# Minibinder design against a PIN domain-containing protein

The target is a PIN domain-containing protein from Alphaproteobacteria.

Target sequence: MALVADASVGLKWVLQEPDSHLAEALLAAEPDLLVPDFWLGEATNVLWLQVRRQRLTPDEARNGLALLRAVVEPVNTAGMNLHEIALDIGLAVNHSTYDTLYIAFAIAMGATSVVVSDAPFARAMRTHPDLAAMVVPLDAWARSQLVD

Starting binder sequence: NELEELQQQLLKLAQDDDADIDVLIDLAEKFLELFEEYVKKFDDDDDDDDDKIKSILDKLSDGSGQTLFIYYRTLIYIVKKILERIEKKQQ

In silico complex, binder last:
Amino acid sequence: MALVADASVGLKWVLQEPDSHLAEALLAAEPDLLVPDFWLGEATNVLWLQVRRQRLTPDEARNGLALLRAVVEPVNTAGMNLHEIALDIGLAVNHSTYDTLYIAFAIAMGATSVVVSDAPFARAMRTHPDLAAMVVPLDAWARSQLVD
Amino acid sequence: NELEELQQQLLKLAQDDDADIDVLIDLAEKFLELFEEYVKKFDDDDDDDDDKIKSILDKLSDGSGQTLFIYYRTLIYIVKKILERIEKKQQ
Repeated sequence: MALVADASVGLKWVLQEPDSHLAEALLAAEPDLLVPDFWLGEATNVLWLQVRRQRLTPDEARNGLALLRAVVEPVNTAGMNLHEIALDIGLAVNHSTYDTLYIAFAIAMGATSVVVSDAPFARAMRTHPDLAAMVVPLDAWARSQLVD
Repeated sequence: NELEELQQQLLKLAQDDDADIDVLIDLAEKFLELFEEYVKKFDDDDDDDDDKIKSILDKLSDGSGQTLFIYYRTLIYIVKKILERIEKKQQ
């Protein structure tokens, strides 16, 4: 059973953040990890924003993007008809379809869950009558890997 | 710079299943040498320990450099790809 990662999780593979070690663990544990093609555009824009905010140099952003593209191969979503499903979900939980597209993608791919690090997105999806379990915060995924 | 160019070559070669594994290993060793020189520029003490991995991990835990993090992640990825190819040949 495959998992989907959103851009916020993928960026932790190339940006040093407090929970980057959890995102690395996800990548190591899930050889079939899926990302949709629009994931790369979103991640690229975040890298650009970090340069604009003087948190990265342009070379760091370029090197980070090269690594990000090597680590996963995004799935071409052309023809999957994701937008109607994403809109229905977004209307149901009052949340941006830029995020709910990941849920639509996961459904289309038969994936178990979408791993995210965006708290507002995870919170919104908890209100969905049928799909609340589809979104798993990165730290919750990491806790599920521990043996008591 | 030389590390940046080698990073690009390594990432391209690691993704090419037909690439000669010996060439990949040779380039990875060169990258590691240059990376160790790069790390020494940040830690300009008398520390010439060739086992720098622990020191590098301490600096990464410290949050002291995004460039260091990207090169470290590149090394991890390349080692993973090398090990995968070795494992395939042994099967």

None of these binders has been made or assayed, so all structures and outcomes are computed predictions.

## Helix 4 and neighboring positions

The first candidate, K59F/T74S, changes two binder residues that only graze the target, K59 at Q16 and T74 at L67. The pair is predicted to be deleterious and is dropped. No reliable binding mode emerges, which such light original contacts do not explain.

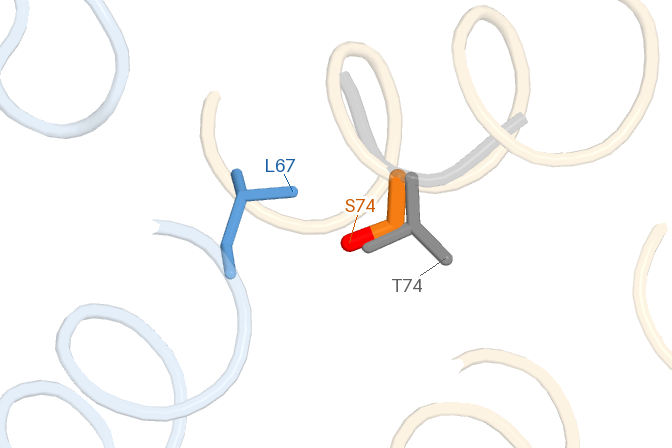
T74S beside target L67, with the old side chain gray, the new one orange and the target blue. In every panel, a dashed line is a polar contact in that particular model; the discussion ignores those that don't recur across predictions.

L11F/I70V alters binder L11, which rests against target A66, L67 and A70, and binder I70, which meets target E60 and N63. Predicted affinity is lower than for the starting design, and the binder's placement becomes uncertain. Phenylalanine may crowd its patch or valine may underfill its own; the two effects cannot be separated.

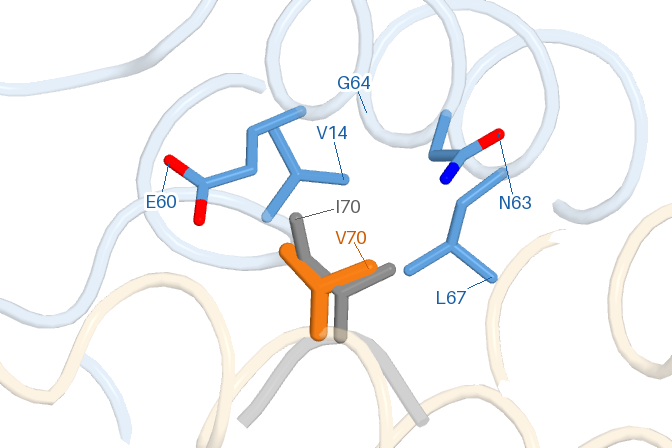
I70V with target V14, E60, N63, G64 and L67.

F69Y adds a hydroxyl to a binder ring lying against target V14, L15, Q16 and S20. The mutation is predicted to be neutral and is not kept. Tyrosine retains most of the packing and hydrogen-bonds to target E24 and the K12 backbone, gains that may only repay the cost of taking the hydroxyl out of water.

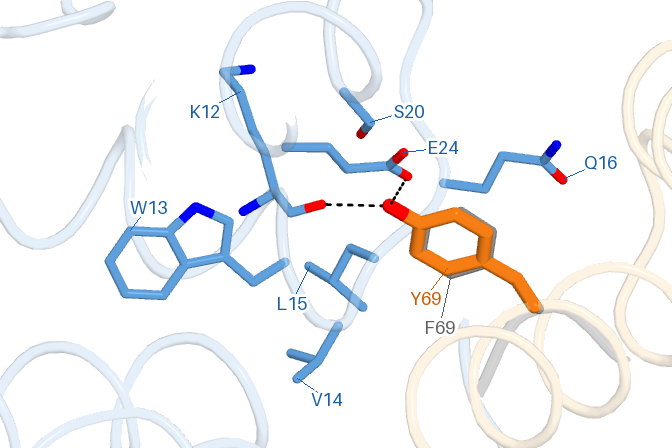
F69Y with target K12 through Q16, S20 and E24.

Q7L/Q66I/F69L/I70N replaces F69 and I70 together with two binder glutamines that hydrogen-bond to the target backbone, Q7 at N63 and Q66 at V14 and Q16. Predicted affinity is much lower, and the starting design stays. The complex cannot be modelled reliably, plausibly because hydrogen-bonding groups and nonpolar bulk are lost together.

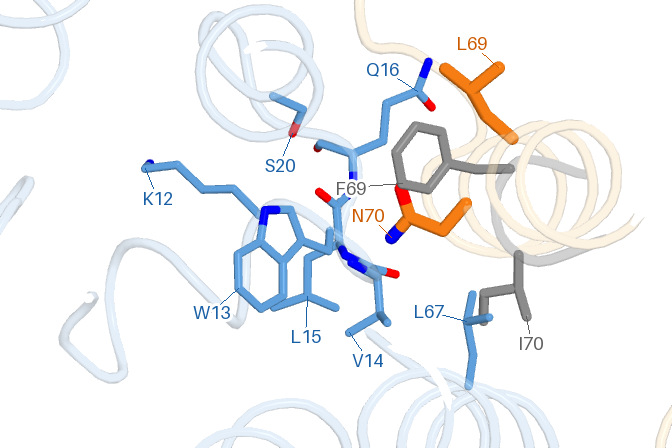
I70N and F69L laid onto the earlier design's pose, with target K12 through Q16, S20 and L67.

## Helix 1 and the 69 site

E4D shortens a binder side chain that touches target N63 and lies near the like-charged D59. This mutation is predicted to be beneficial, and the candidate becomes the best design so far. Aspartate remains near D59 but adds a hydrogen bond to N63, suggesting better geometry from the shorter chain.

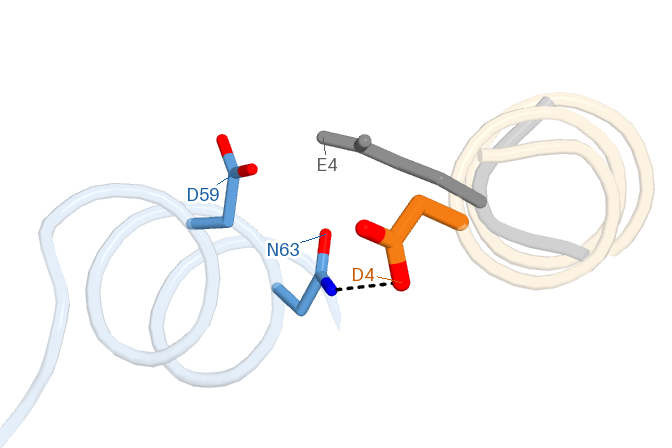
E4D with target D59 and N63.

F69T puts a small polar residue in place of the binder ring covering target V14, L15 and Q16. It is predicted to be strongly deleterious and is discarded. No dependable docking arrangement remains. Because the mutation stands alone, it points to the ring as an anchor that threonine is too small to replace.

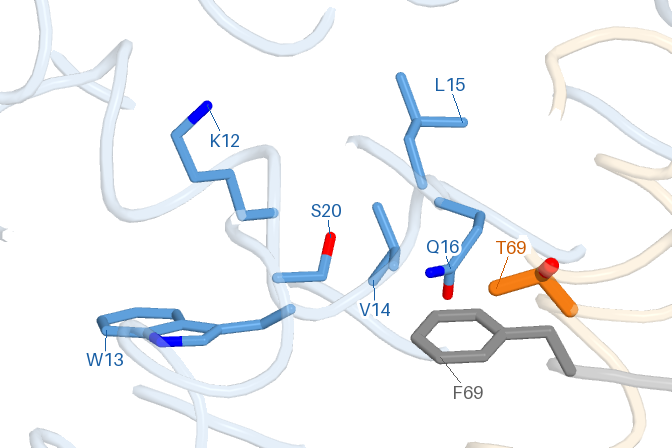
F69T with target K12 through Q16 and S20.

## The interface margins

E84K reverses the charge of a binder residue with no consistent target contact. Predicted affinity is essentially unchanged, so E84 stays. The lysine only brushes target E30, probably too loosely for the opposite charges to matter.

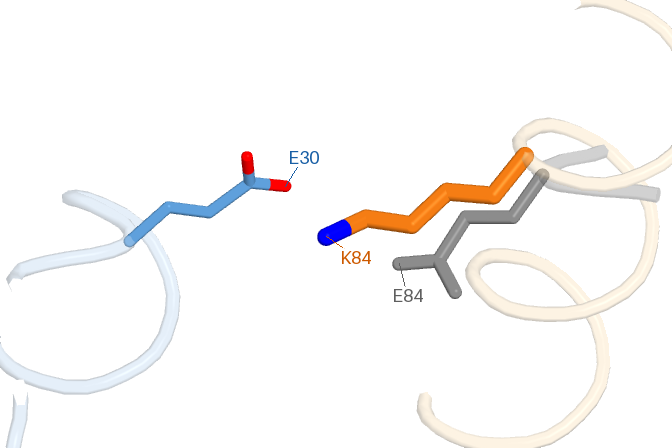
E84K with target E30.

In Q7L/S64G, the binder gives up Q7, hydrogen-bonded to the target N63 backbone, and loop residue S64, which skims target Q16. The pair is predicted to be neutral and is not adopted. L7 still touches N63, G64 makes no lasting contact, and binder Q66 loses its bond to the target V14 backbone. Neither lost hydrogen bond appears essential here.

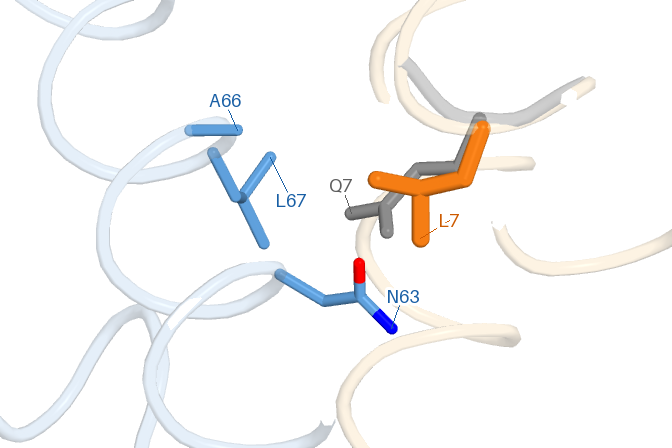
Q7L with target N63, A66 and L67.

I76M changes a helix 4 residue that does not regularly reach the target. Predicted affinity holds level, and I76 is retained. Methionine also fails to make steady contact, which likely accounts for the result.

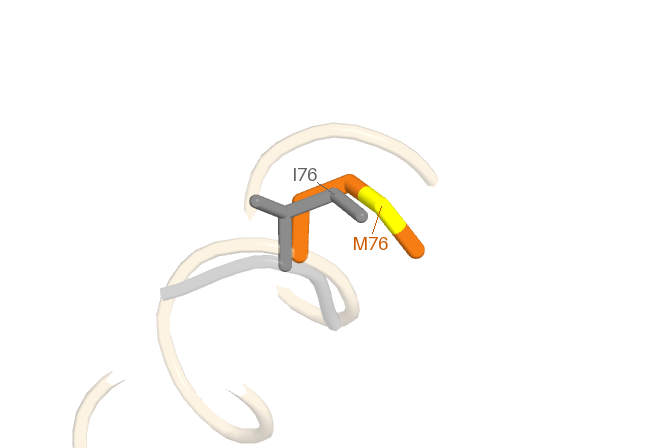
I76M, with no target residue close enough to be drawn.

## The contact face of helix 4

Q66N/R73M changes two polar binder residues. Q66 bonds to the target backbone at V14 and Q16 and touches L15, L56 and E60, while R73 bonds to the W13 backbone and forms a salt bridge with E24. Predicted affinity is much higher, making this the best design so far.

N66 now hydrogen-bonds to target E60 and the R55 backbone, and M73 lies against target W13 and E24. Elsewhere, binder K54 forms a salt bridge with E24, binder Y72 hydrogen-bonds to it, and binder I70 reaches target V14. The interface seems to settle into a better fit, with new partners compensating E24, although neither mutation can be credited alone.

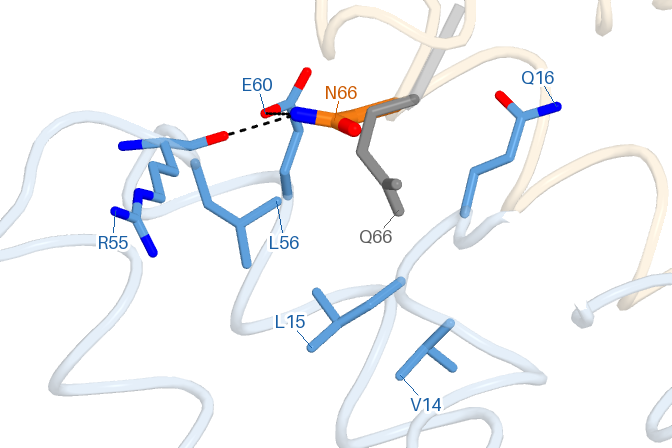
Q66N with target V14, L15, Q16, R55, L56 and E60.

N66Q/M73Y lengthens the binder amide bonded to target R55 and E60 and places a ring where methionine meets target W13 and E24. The combination is predicted to be deleterious and is set aside. Q66 returns to the target's V14 and Q16 backbone. Y73 adds contact with target L27 and a bond to the S20 backbone, and binder I76 reaches L27 and A28. These additions may not offset the lost N66 bonds, or the ring may fit less comfortably.

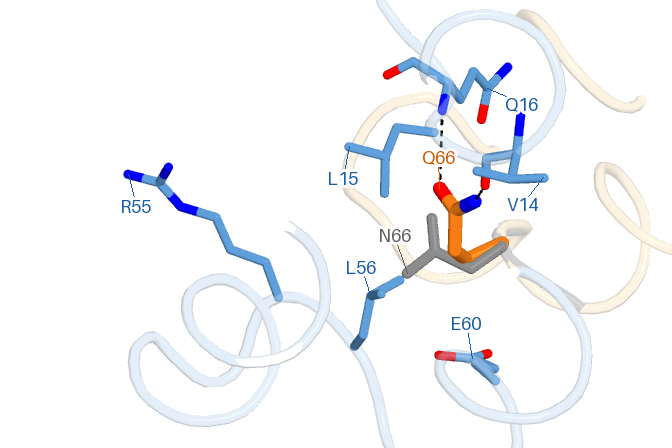
N66Q with target V14, L15, Q16, R55, L56 and E60.

T67N/Y77F affects binder T67, hydrogen-bonded to target E60, and binder Y77, which covers target L27, L67, A70 and V71 and bonds to the A70 backbone. The predicted effect is neutral, and neither mutation is carried forward. N67 touches E60 and bonds to N63 instead, while F77 keeps the ring's packing. Binder K54 loses its salt bridge and I70 its E60 contact. At 77, the ring seems to matter more than the hydroxyl.

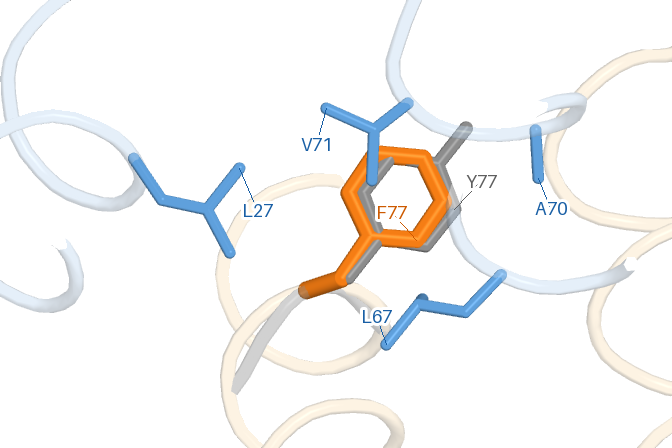
Y77F with target L27, L67, A70 and V71.

Q7N/F69Y/I70N/Y72H changes binder Q7, bonded to the target N63 backbone; F69, spanning target K12 through Q16 and S20; I70, against target V14, E60, N63 and G64; and Y72, bonded to target E24. Predicted affinity is far lower, and the candidate is dropped. Y69 and H72 largely preserve their contacts, but N7 disengages and N70 touches its surroundings only lightly. Lost nonpolar packing at 70 is a plausible cause, though it is not isolated.

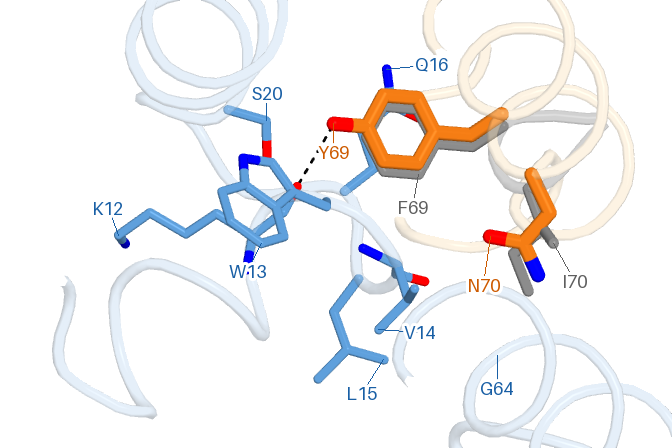
F69Y and I70N with target K12 through Q16, S20 and G64.

S61A/F69L/M73S/Y77R alters binder S61, marginally in contact with target Q16, along with the F69 ring, M73 beside target W13, and Y77 on the patch around target V71. The set is predicted to be highly deleterious and is not kept. The model finds no trustworthy placement, probably because three large packing residues become smaller, polar or charged at once.

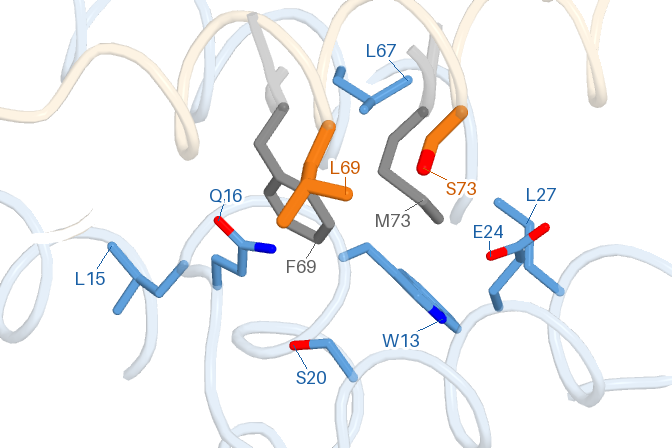
F69L and M73S laid onto the earlier design's pose, with target W13, L15, Q16, S20, E24, L27 and L67.

N66G removes the binder side chain that touches target L56 and bonds to E60 and the R55 backbone. Predicted affinity is lower, so N66 remains. Glycine keeps only faint contact with E60, supporting a contribution from the asparagine's interactions; its flexibility may also weaken the helix.

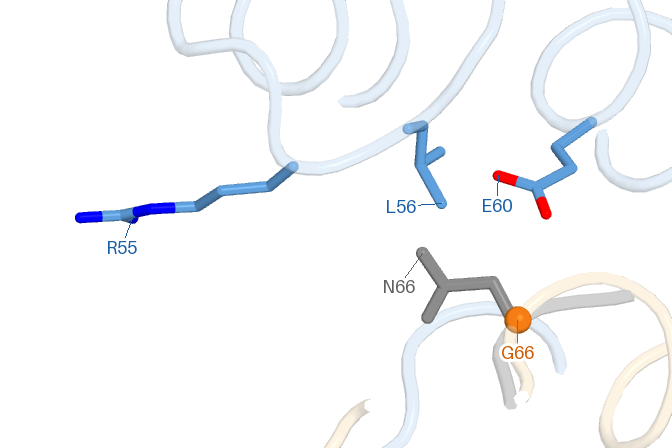
N66G with target R55, L56 and E60.

## Helix 1 alongside helix 4

Q15K introduces a positive charge where the binder rests against target A70. It is predicted to be neutral and is not adopted. Lysine bonds to the target backbone at R69, A70 and V72 and forms a salt bridge with E73. The cost of desolvating and ordering a long charged side chain may cancel these gains.

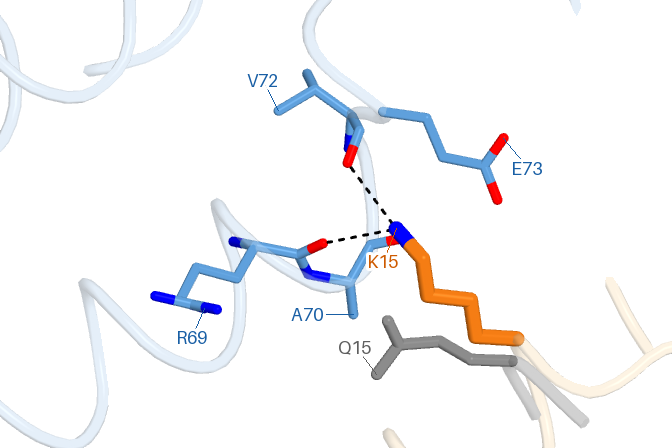
Q15K with target R69, A70, V72 and E73.

Q8Y/Q15K/F69Y/I76V changes binder Q8, which grazes target N63 and A66; Q15, against target A70; F69, over the target's K12 to S20 region; and I76, now touching target E24. The combination is predicted to be beneficial and becomes the best design so far. K15 makes its three backbone bonds without the salt bridge, and Y69 bonds to target S20 and the K12 backbone. V76 still meets E24, while Y8 has no stable contact. Q15K and F69Y were each neutral alone, the latter in an earlier background, so the gain may be cumulative or may involve the other two mutations.

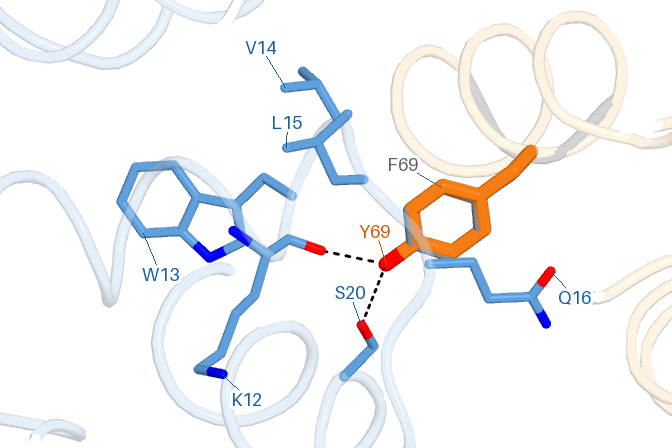
F69Y with target K12 through Q16 and S20.

## The resulting design

The best design overall carries E4D/Q8Y/Q15K/Q66N/F69Y/R73M/I76V. Its interface is modelled with confidence, and its predicted affinity is much higher than that of the starting design.

Final binder sequence: NELDELQYQLLKLAKDDDADIDVLIDLAEKFLELFEEYVKKFDDDDDDDDDKIKSILDKLSDGSGNTLYIYYMTLVYIVKKILERIEKKQQ

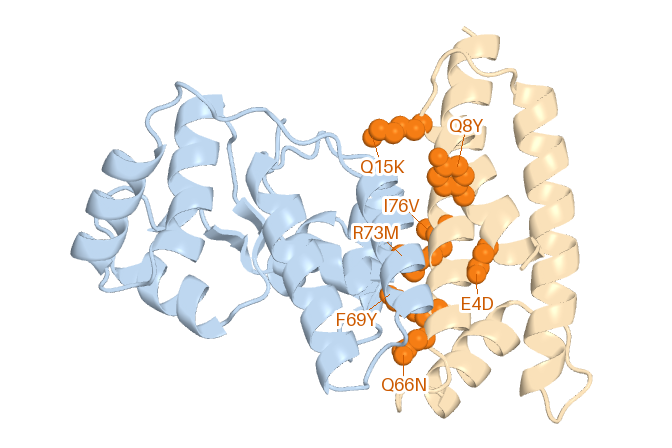
The whole final complex, with the target pale blue, the binder pale orange and side chains that differ from the start as orange spheres.

## What the predictions favor

The predictions favor an interface carried by binder helix 4. Position 69 needs an aromatic ring, phenylalanine or tyrosine, over target W13 through Q16. Isoleucine suits position 70, and either ring suits 77 on the nonpolar patch of target L27, L67, A70 and V71. Asparagine at 66, bonding to target R55 and E60, is favored together with methionine at 73 beside target W13, leaving binder K54 and Y72 to engage target E24.

On helix 1, the favored residues are aspartate at 4, bonding to target N63, and leucine at 11 against target A66, L67 and A70. Lysine at 15 fits the backbone around target A70 but brings no predicted gain alone.

The clearest changes to avoid are losing the ring at 69 and stripping the side chain at 66. Smaller or more polar residues at 70 also fare poorly, although they appear only in combinations. Additional polar contacts, particularly at the margins, do not by themselves ensure higher predicted affinity.